# Mutations in a nanobody against a YD repeat-containing protein

Target, the YD repeat-containing protein from Selenomonas ruminantium: MKEINPDGLITTHTYDEQNQCIHTQDNLGGEVCYNYTKEGWLKEKKTKQSEGKWQVEACEYDYQGRVLRKTVNGQETRYWYKDDSPVPCAMRTPCGDEFRYEYDETILS

Starting nanobody (VHH), numbered sequentially along the chain: QVQLVETGGGSVQAGDSLTLSCAASERISSFDILGWYRQVPGKEREPVAALLLASGATNYADSVEGRFTISRDNAKNTMYLRMSSLKPEDTAVYYCAAFSFDAYEGIKAYWGQGTQVTVSS

This is the structural model for those sequences.
């Protein structure tokens, strides 16, 4: 499916059998590839940076759709959860810094 | 500085519906989690509904599942909580919240000032 944007950019989208966009390409050489979990959650996004170079973003989820890991070009952030809370109780950055949150303290601070 | 402003609270009767709105001073699509919390005097603030923007999944407290719906309108920078089949135990101050994940500073939480919802039997 083609879209013509106001600046003359022509973007083409390709969809899978579940009507999820799996590929986007434009007339200026831009390209994005998408991959999904069986639940329909974005698992991987590859964005063309330049000739032969791609930025790769990936997410892993638990069965509730909460992010467990996020990776950007090999740089991983991890998240931990307590009970059924939608907000993480702990986080570890790619450089190894760790943050801990109590739900009550996170809400109040 | 991120600002969140709730509107739509008020007094209603059991069985009624009410929709809360939360306007943000920044693009709500730039956050990682959008949510609604509530607090009854003398109790801790508790989560009610959340929209997990990475997956698009929604999470609800057991006590409101099937009755409440969280949603958003990116063009208006607004999130919503549609509450139906309201019960007296839903009486509380409702807060909207937004959370952003920062690679250097961790998780940042932003809160509205709250709006009262009172449900009479």
């Amino acid at each position: 499916m083609k879209e013509i944007n106001p600046d003359g950019l022509i973007t083409t989208h390709t969809y899978d059998e579940q009507n999820q966009c799996i590929h986007t390409q434009d007339n200026l050489g831009g390209e994005v590839c998408y991959n999904y979990t069986k639940e329909g959650w974005l698992k991987e996004k590859k964005t063309k940076q330049s000739e032969g170079k791609w930025q790769v973003e990936a997410c892993e989820y638990d069965y509730q759709g909460r992010v467990l890991r996020k990776t950007v070009n090999g740089q991983e952030t991890r998240y931990w959860y307590k009970d059924d809370s939608p907000v993480p109780c702990a986080m570890r950055t790619p450089c190894g810094d760790e943050f801990r949150y109590e739900y009550d303290e996170t809400i109040l601070s | 500085q991120v600002q969140l402003v709730e509107t739509g609270g008020g007094s209603v009767q059991a069985g009624d519906s009410l929709t809360l709105s939360c306007a943000a001073s920044e693009r709500i699509s730039s956050f990682d989690i959008l949510g609604w919390y509530r607090q009854v005097p003398g109790k801790e603030r508790e989560p009610v509904a959340a929209l997990l923007l990475a997956s698009g999944a929604t999470n609800y407290a057991d006590s409101v599942e099937g009755r409440f719906t969280i949603s958003r309108d990116n063009a208006k920078n607004t999130m919503y909580l549609r509450m139906s089949s309201l019960k007296p135990e839903d009486t509380a101050v409702y807060y909207c919240a937004a959370f952003s994940f920062d690679a250097y500073e961790g998780i940042k939480a932003y809160w509205g000032q709250g709006t009262q919802v009172t449900v009479s039997s």

All structures and mutational effects were computed, and none was measured by experiment.

## Step 1: L52F/F101P

Under L52F/F101P, predicted affinity for the target fell sharply. In the starting binder, Leu52 in CDR2 had rested against target Arg66, and Phe101 in CDR3 against target Tyr79 and Pro88. The variant could not be placed reliably. Proline removed an aromatic ring and may have distorted CDR3, but its effect was inseparable from the added bulk at 52. The starting design remained the baseline.

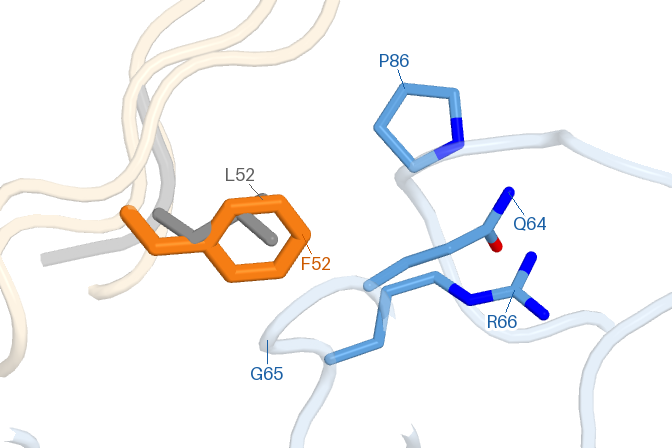
L52F overlaid on the earlier pose near target Gln64, Gly65, Arg66 and Pro86, with the old side chain gray, the new one orange and target residues blue. Throughout, dashed lines are the polar contacts of just the one model drawn; the text counts only contacts that most of the models share.

## Step 2: S55R/D102E

For the S55R/D102E variant, computed binding strength shrank greatly, and no dependable binding mode emerged. Ser55 in CDR2 had fitted against target Trp41, Tyr61 and Gly65, hydrogen bonding to the Gly65 backbone, whereas Asp102 in CDR3 only grazed target Met91. Crowding by the long arginine therefore seemed a likelier cause than the conservative exchange of acids.

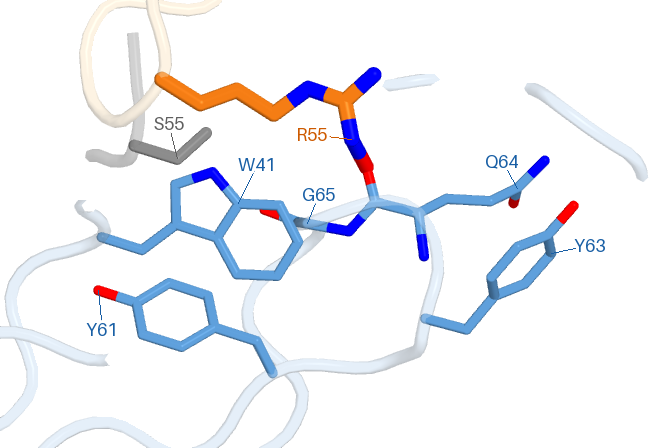
S55R with target Trp41, Tyr61, Tyr63, Gln64 and Gly65.

## Step 3: L52F/S55I/F99W/D102Y

L52F/S55I/F99W/D102Y rendered the binder far less potent in predicted binding. Every side chain grew, including that of binder Phe99 in CDR3, which had lain against target Val87. Isoleucine at 55 also lacked the hydroxyl that had bonded to target Gly65. Overcrowding was plausible, although the modelled complex was too uncertain to locate a clash.

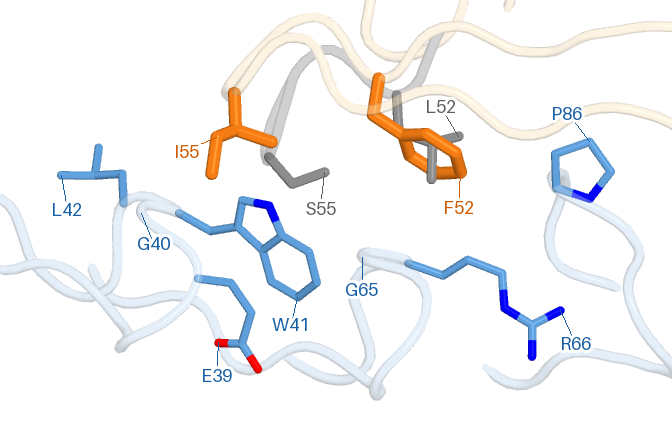
S55I and L52F overlaid on the earlier pose, near target Trp41, Leu42, Gly65, Arg66 and Pro86.

## Step 4: I33V/F101L

On balance, I33V/F101L was a predicted gain for binding. Both smaller side chains kept their partners: Val33 in CDR1 still met target Val87, and binder Leu101 still met target Tyr79 and Pro88. Binder Leu52 additionally reached target Pro86. Trimming these hydrophobic residues may have let the surfaces settle together, though neither mutation was tested alone. The variant became the baseline.

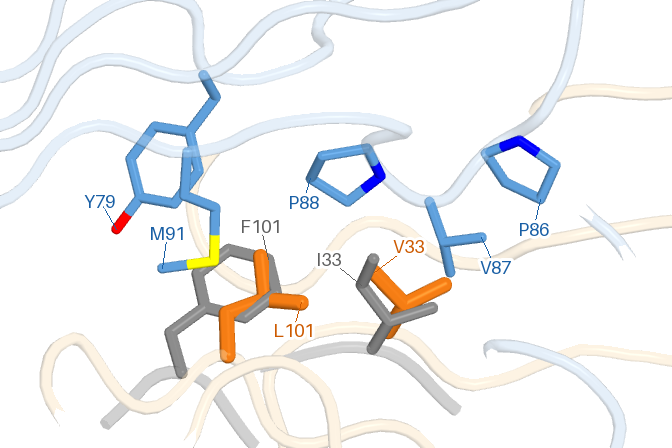
F101L and I33V with target Tyr79, Pro86, Val87, Pro88 and Met91.

## Step 5: A54D/N59T/A103D/I107L

Under A54D/N59T/A103D/I107L, modelled affinity dropped steeply. In CDR2, Asp54 traded a backbone hydrogen bond to target Tyr61 for a salt bridge with target Lys70. In CDR3, Leu107 still touched target Tyr101 and gained Val87, but lost Pro88, Thr106 and the backbone hydrogen bond to Tyr101. Binder residues 59 and 103 stayed peripheral, the latter now holding a charge near nonpolar target Met91 and Phe99. The salt bridge apparently could not offset these changes, and the baseline was kept.

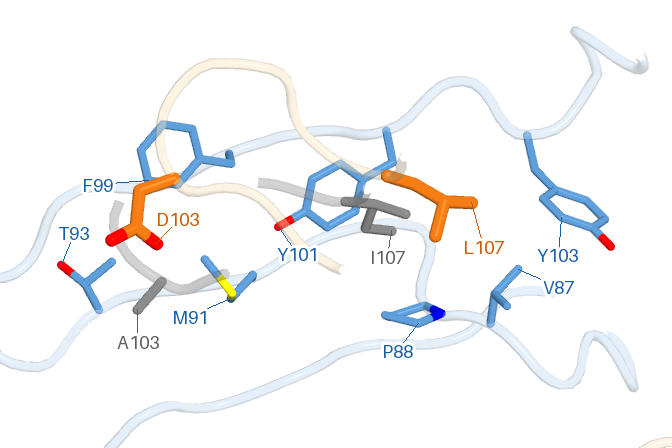
I107L and A103D with target Val87, Pro88, Met91, Phe99 and Tyr101.

## Step 6: V33R/L52G/A57L/Y104F

For V33R/L52G/A57L/Y104F, expected binding strength declined severely, leaving no credible pose. Arginine brought a charge to where binder Val33 had met hydrophobic target Val87, and glycine deleted a side chain that had touched target Gly65, Arg66 and Pro86. Either could have been damaging, as could the added bulk at CDR2 position 57 beside target Trp41. Tyr104 in CDR3 had merely brushed target Phe99.

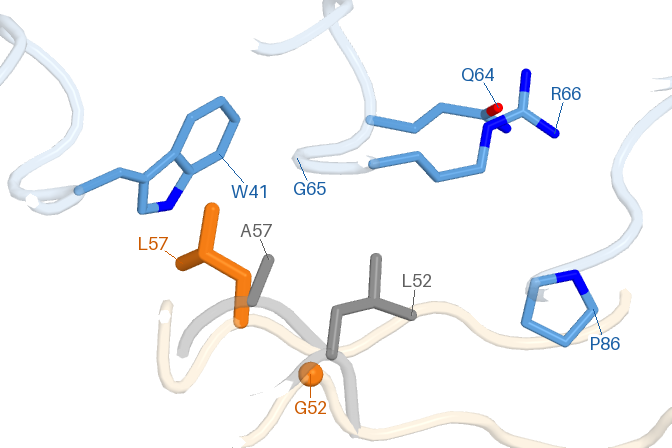
A57L and L52G overlaid on the earlier pose, near target Trp41, Gly65, Arg66 and Pro86.

## Step 7: F99Y/L101K

F99Y/L101K made the nanobody a much weaker binder in the prediction, and it adopted a different pose. Binder Tyr99 met target Tyr103 in place of Val87, while binder Lys101 gave up target Tyr79 and Pro88 without finding a stable partner. Added polarity, particularly the lysine charge, probably suited this nonpolar patch poorly.

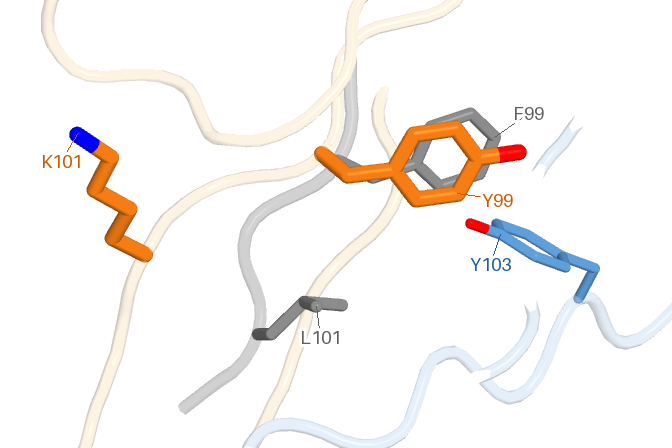
F99Y and L101K with target Tyr103, the earlier binder overlaid on the variant's pose.

## Step 8: A54Y/S55G/L101F/A103W

Taken together, A54Y/S55G/L101F/A103W amounted to a gain in computed binding. Binder Ala54 had offered a backbone hydrogen bond to target Tyr61; Tyr54 instead lay against target Tyr61, Arg66 and Val67 and hydrogen bonded to the Val67 backbone. Gly55 exchanged the serine's contacts for a main-chain hydrogen bond with the backbone of target Leu42, and its flexibility may have helped seat the neighbouring ring.

In CDR3, Trp103 reached target Gln75 and Pro94, where alanine had hardly engaged the surface, and the restored Phe101 kept target Tyr79 and Pro88. Binder Ala57 gained target Gly65 and binder Ile107 gained target Met91, while binder Leu52 lost target Gly65 and Pro86. Broader aromatic packing was a reasonable explanation, although no mutation was isolated. The variant, still carrying Val33, became the baseline.

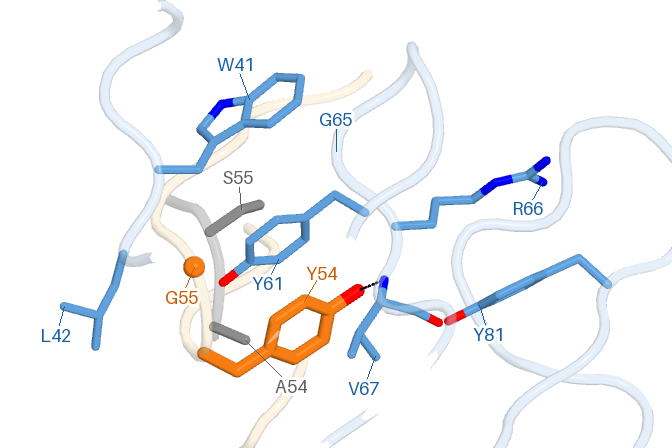
A54Y and S55G with target Trp41, Leu42, Tyr61, Arg66 and Val67.

## Step 9: A50V/F99A/F101L/Y110F

Under A50V/F99A/F101L/Y110F, predicted affinity went down markedly, and the binder's position became uncertain. Leucine at 101 had been accommodated in step 4, and Tyr110 in CDR3 had no lasting target contact. Suspicion thus fell on removing the binder's Phe99 ring from target Val87, or on enlarging CDR2 Ala50 against target Pro86.

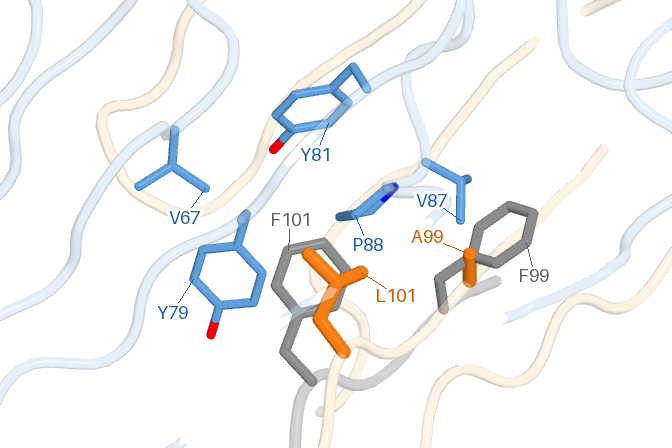
F101L and F99A with target Val67, Tyr79, Tyr81, Val87 and Pro88.

## Step 10: N59Y/E105F

For the N59Y/E105F variant, modelled binding strength persisted at about the baseline level. Asn59 in CDR2 had skimmed target Gln64 and Arg66, whereas tyrosine leaned on target Asp84 and Pro86. Residue 105 in CDR3 remained at the fringe of target Phe99. The extra packing brought no evident net benefit, and neither mutation was carried forward.

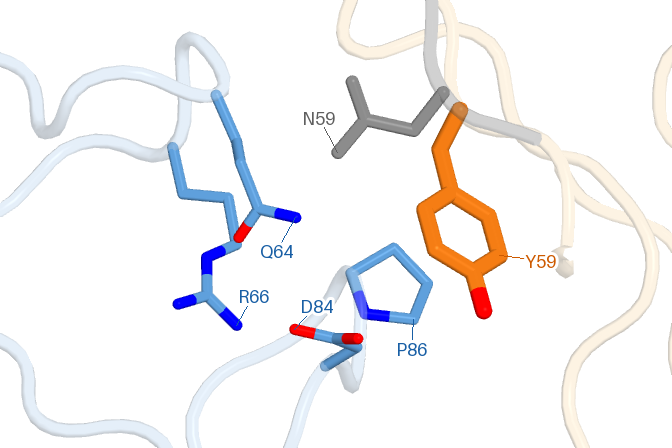
N59Y with target Gln64, Arg66, Asp84 and Pro86.

## Step 11: Y54V/G55V/G56W/I107F

Y54V/G55V/G56W/I107F left the binder far less potent in computed binding, and in a different pose. CDR2 lost its hydrogen bonds to target Val67 and Leu42: Val54 moved to target Met91, Val55 to target Lys70, Thr77 and Tyr79, and Trp56 scarcely reached Lys70. Binder Phe107 touched target Tyr101 and Tyr103 but lost Pro88, Met91 and the backbone hydrogen bond. Replacing both glycines may have denied CDR2 its earlier shape.

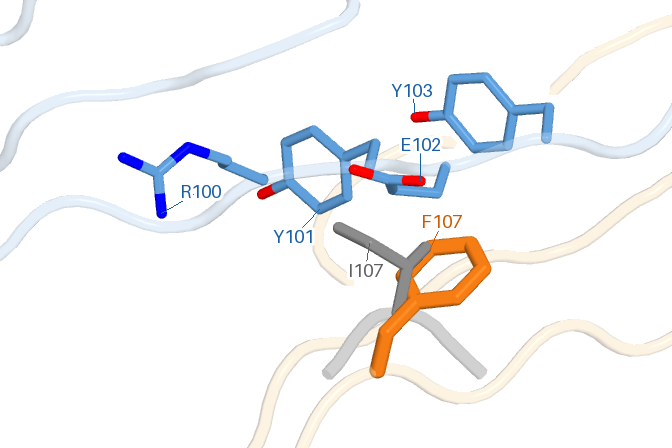
I107F with target Arg100, Tyr101, Glu102 and Tyr103, the earlier binder overlaid on the variant's pose.

## Step 12: F99I/F101L/Y104L/A109N

Overall, F99I/F101L/Y104L/A109N was a large predicted loss for binding and gave no trustworthy complex. It removed the binder's rings facing target Val87, Tyr79 and Pro88, along with that of the peripheral Tyr104. It also put a polar side chain at CDR3 Ala109, which had touched target Ile107 and paired with the backbone of target Ser109. Reduced hydrophobic coverage was a possible cause.

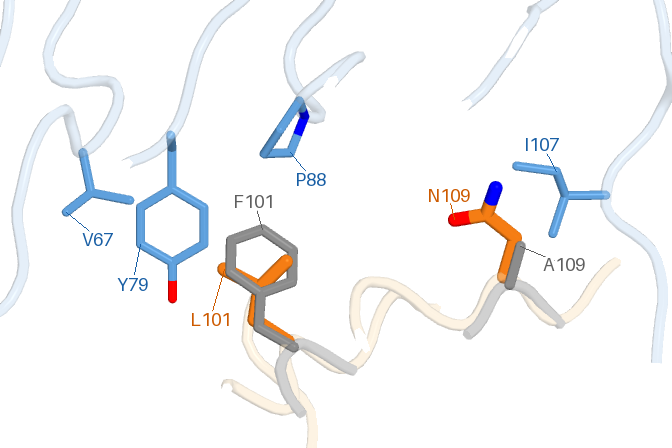
F101L and A109N overlaid on the earlier pose, with target Val67, Tyr79, Pro88 and Ile107.

## Step 13: Y54F/N59Y

Under Y54F/N59Y, expected affinity went down. Lacking the hydroxyl, binder Phe54 lost the hydrogen bond to the target Val67 backbone. Its ring stayed on Val67 but left target Tyr61 and Arg66 for Lys70 and Tyr79. Binder Tyr59 again touched target Pro86. Because N59Y had been part of a neutral pair in step 10, the missing hydroxyl was the more probable cause.

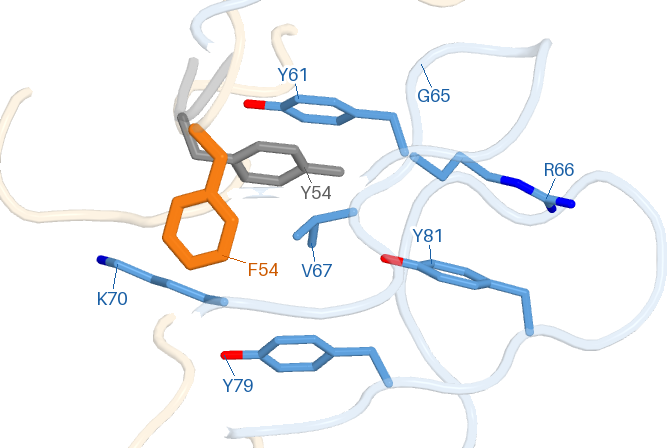
Y54F with target Tyr61, Arg66, Val67, Lys70 and Tyr79.

## Step 14: F101W/A109R

For F101W/A109R, computed binding strength shrank drastically, and the new contacts could not be assigned. Tryptophan may have been too large for the site of binder Phe101 against target Tyr79 and Pro88. Equally, arginine may have disturbed the close approach that binder Ala109 had made to target Ile107 and Ser109.

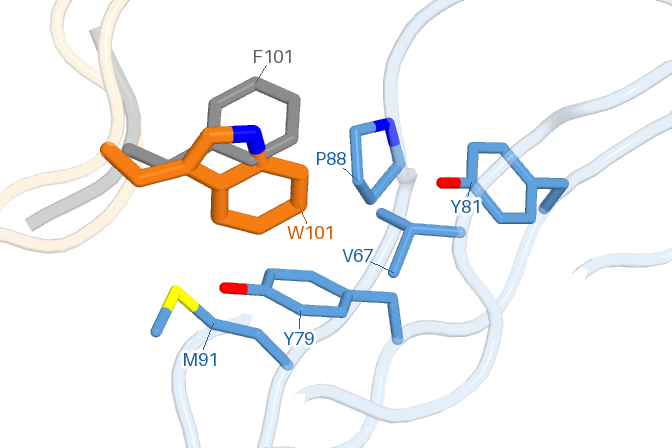
F101W overlaid on the earlier pose, near target Val67, Tyr79, Tyr81, Pro88 and Met91.

## Step 15: L52D/Y54I/G55K/A109I

L52D/Y54I/G55K/A109I rendered predicted binding much less potent, with no well-defined pose. Isoleucine at binder 54 could not reproduce the tyrosine's hydrogen bond to target Val67. Binder positions 55 and 109 gained bulk where their backbones had bonded to target Leu42 and Ser109. Any attraction between the new Asp52 and target Arg66 was apparently insufficient to compensate.

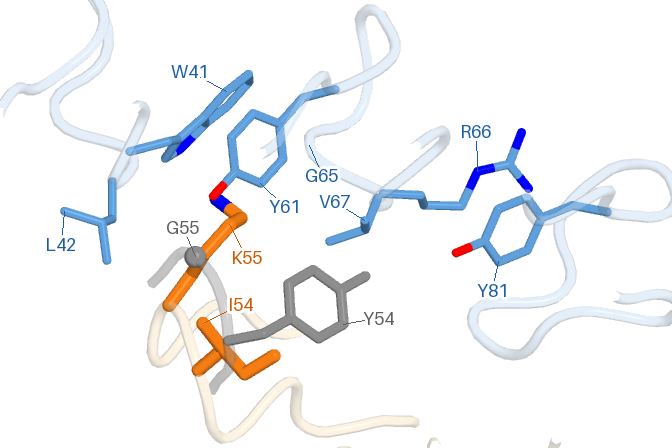
G55K and Y54I with target Trp41, Leu42, Tyr61, Arg66 and Val67.

## Step 16: A57R/F99Y

A57R/F99Y proved a heavy loss for modelled binding, and the binder found no convincing placement. Its small Ala57 had sat against target Trp41 and Gly65, where arginine probably lacked room. The hydroxyl added at binder 99, next to nonpolar target Val87, may also have contributed.

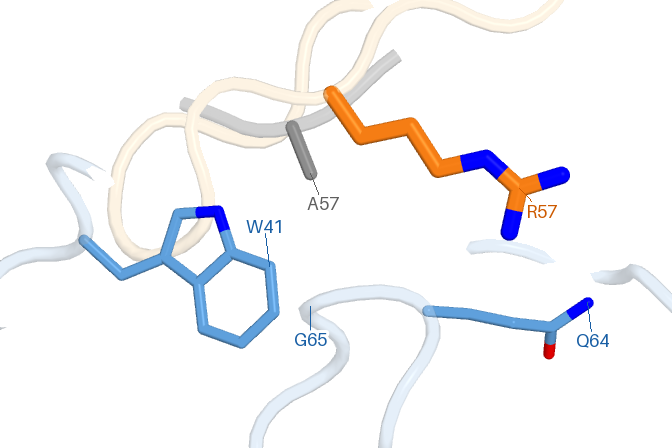
A57R with target Trp41, Gln64 and Gly65.

## Step 17: V33I/G55N/F99Y/G106A

Under V33I/G55N/F99Y/G106A, predicted affinity decreased. Binder Ile33 and Tyr99 both retained target Val87. Binder Asn55 lost the main-chain bond to target Leu42, instead touching Trp41 and Tyr61 and bonding to the Gly65 backbone, while binder Ala57 lost target Gly65. Ala106 in CDR3 settled onto target Phe99 and Tyr101, binder Asn59 bonded to the target Gln64 backbone, and binder Trp103 reached target Lys70. Given these gains, the contacts did not readily explain the decline.

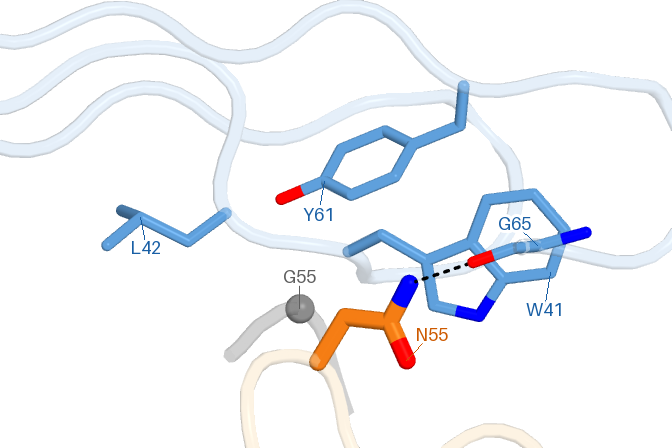
G55N with target Trp41, Leu42, Tyr61 and Gly65.

## Step 18: L52E/D102L

For the L52E/D102L variant, expected binding strength diminished and the pose shifted. Binder Glu52 left target Arg66 for Val67 and a salt bridge with Lys70, while binder Leu102 remained marginal and framework Tyr37 gained target Pro86. Binder Tyr54 lost target Tyr61 and Val67, including its hydrogen bond, and instead touched Leu42 and bonded to Glu57. The salt bridge seemed to come at the cost of displacing this tyrosine.

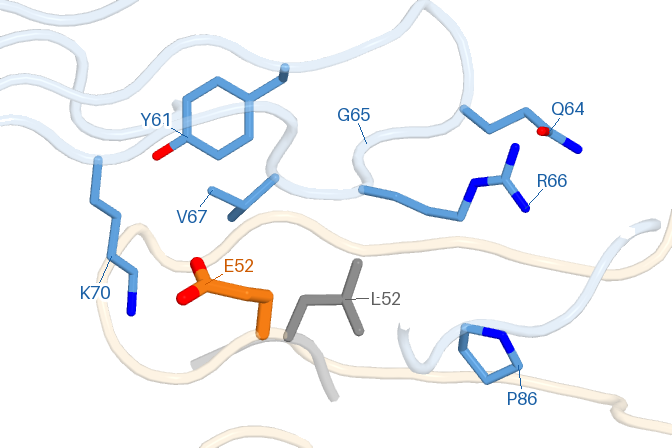
L52E with target Tyr61, Arg66, Val67, Lys70 and Pro86.

## Step 19: Y54F/F101I/E105Y/Y110K

Y54F/F101I/E105Y/Y110K made computed binding far weaker and shifted the pose. As in step 13, binder Phe54 lost the hydrogen bond to target Val67 and moved toward Lys70 and Tyr79, here also meeting Cys59. Binder Ile101 kept target Pro88 but exchanged Tyr79 for Met91, and binder residues 105 and 110 made no persistent contact. Despite new packing around target Pro86, binder Trp103 lost target Pro94, and binder Ile107 lost target Met91 and its hydrogen bond to Tyr101. Both loops thus appeared less well seated.

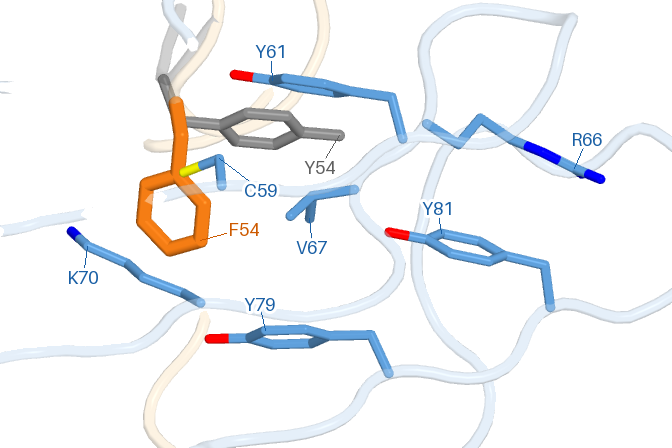
Y54F with target Cys59, Tyr61, Val67, Lys70 and Tyr79.

## Resulting design and target preferences

The best design was the step 8 variant, which carried I33V/A54Y/S55G/A103W and was predicted to bind far better than the starting nanobody.

Its sequence: QVQLVETGGGSVQAGDSLTLSCAASERISSFDVLGWYRQVPGKEREPVAALLLYGGATNYADSVEGRFTISRDNAKNTMYLRMSSLKPEDTAVYYCAAFSFDWYEGIKAYWGQGTQVTVSS

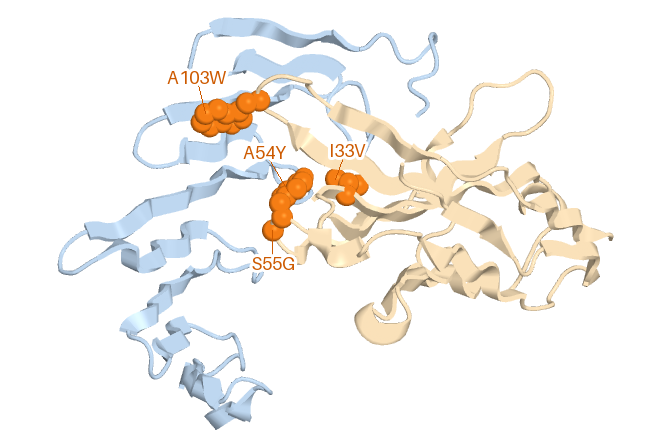
The whole final complex, with the target pale blue, the binder pale orange and side chains that differ from the start as orange spheres.

The predictions favored nonpolar coverage of target Pro86, Val87, Pro88 and Tyr79, supplied by binder Val33, Pro47, Ala50, Phe99 and Phe101, with leucine also accommodated at 101 in one background. Further along CDR3, they favored Trp103 against target Gln75 and Pro94, Ile107 against target Pro88, Met91 and Tyr101, and a small Ala109 paired with the backbone of target Ser109.

In CDR2, the preferred arrangement was a tyrosine at 54, whose hydroxyl could reach the target Val67 backbone, flanked by Leu52 against target Arg66 and by small residues at 55 and 57 near target Trp41 and Leu42.

Variants fared worse when they placed bulk at binder positions 55, 57 or 109, introduced charge at 33, 52, 54 or 101, or replaced Tyr54, Phe99 or Ile107. Salt bridges to target Lys70 did not rescue predicted binding. Since mutations always came in groups, these preferences were inferences, but they pointed toward closely fitted hydrophobic side chains and preserved backbone hydrogen bonds.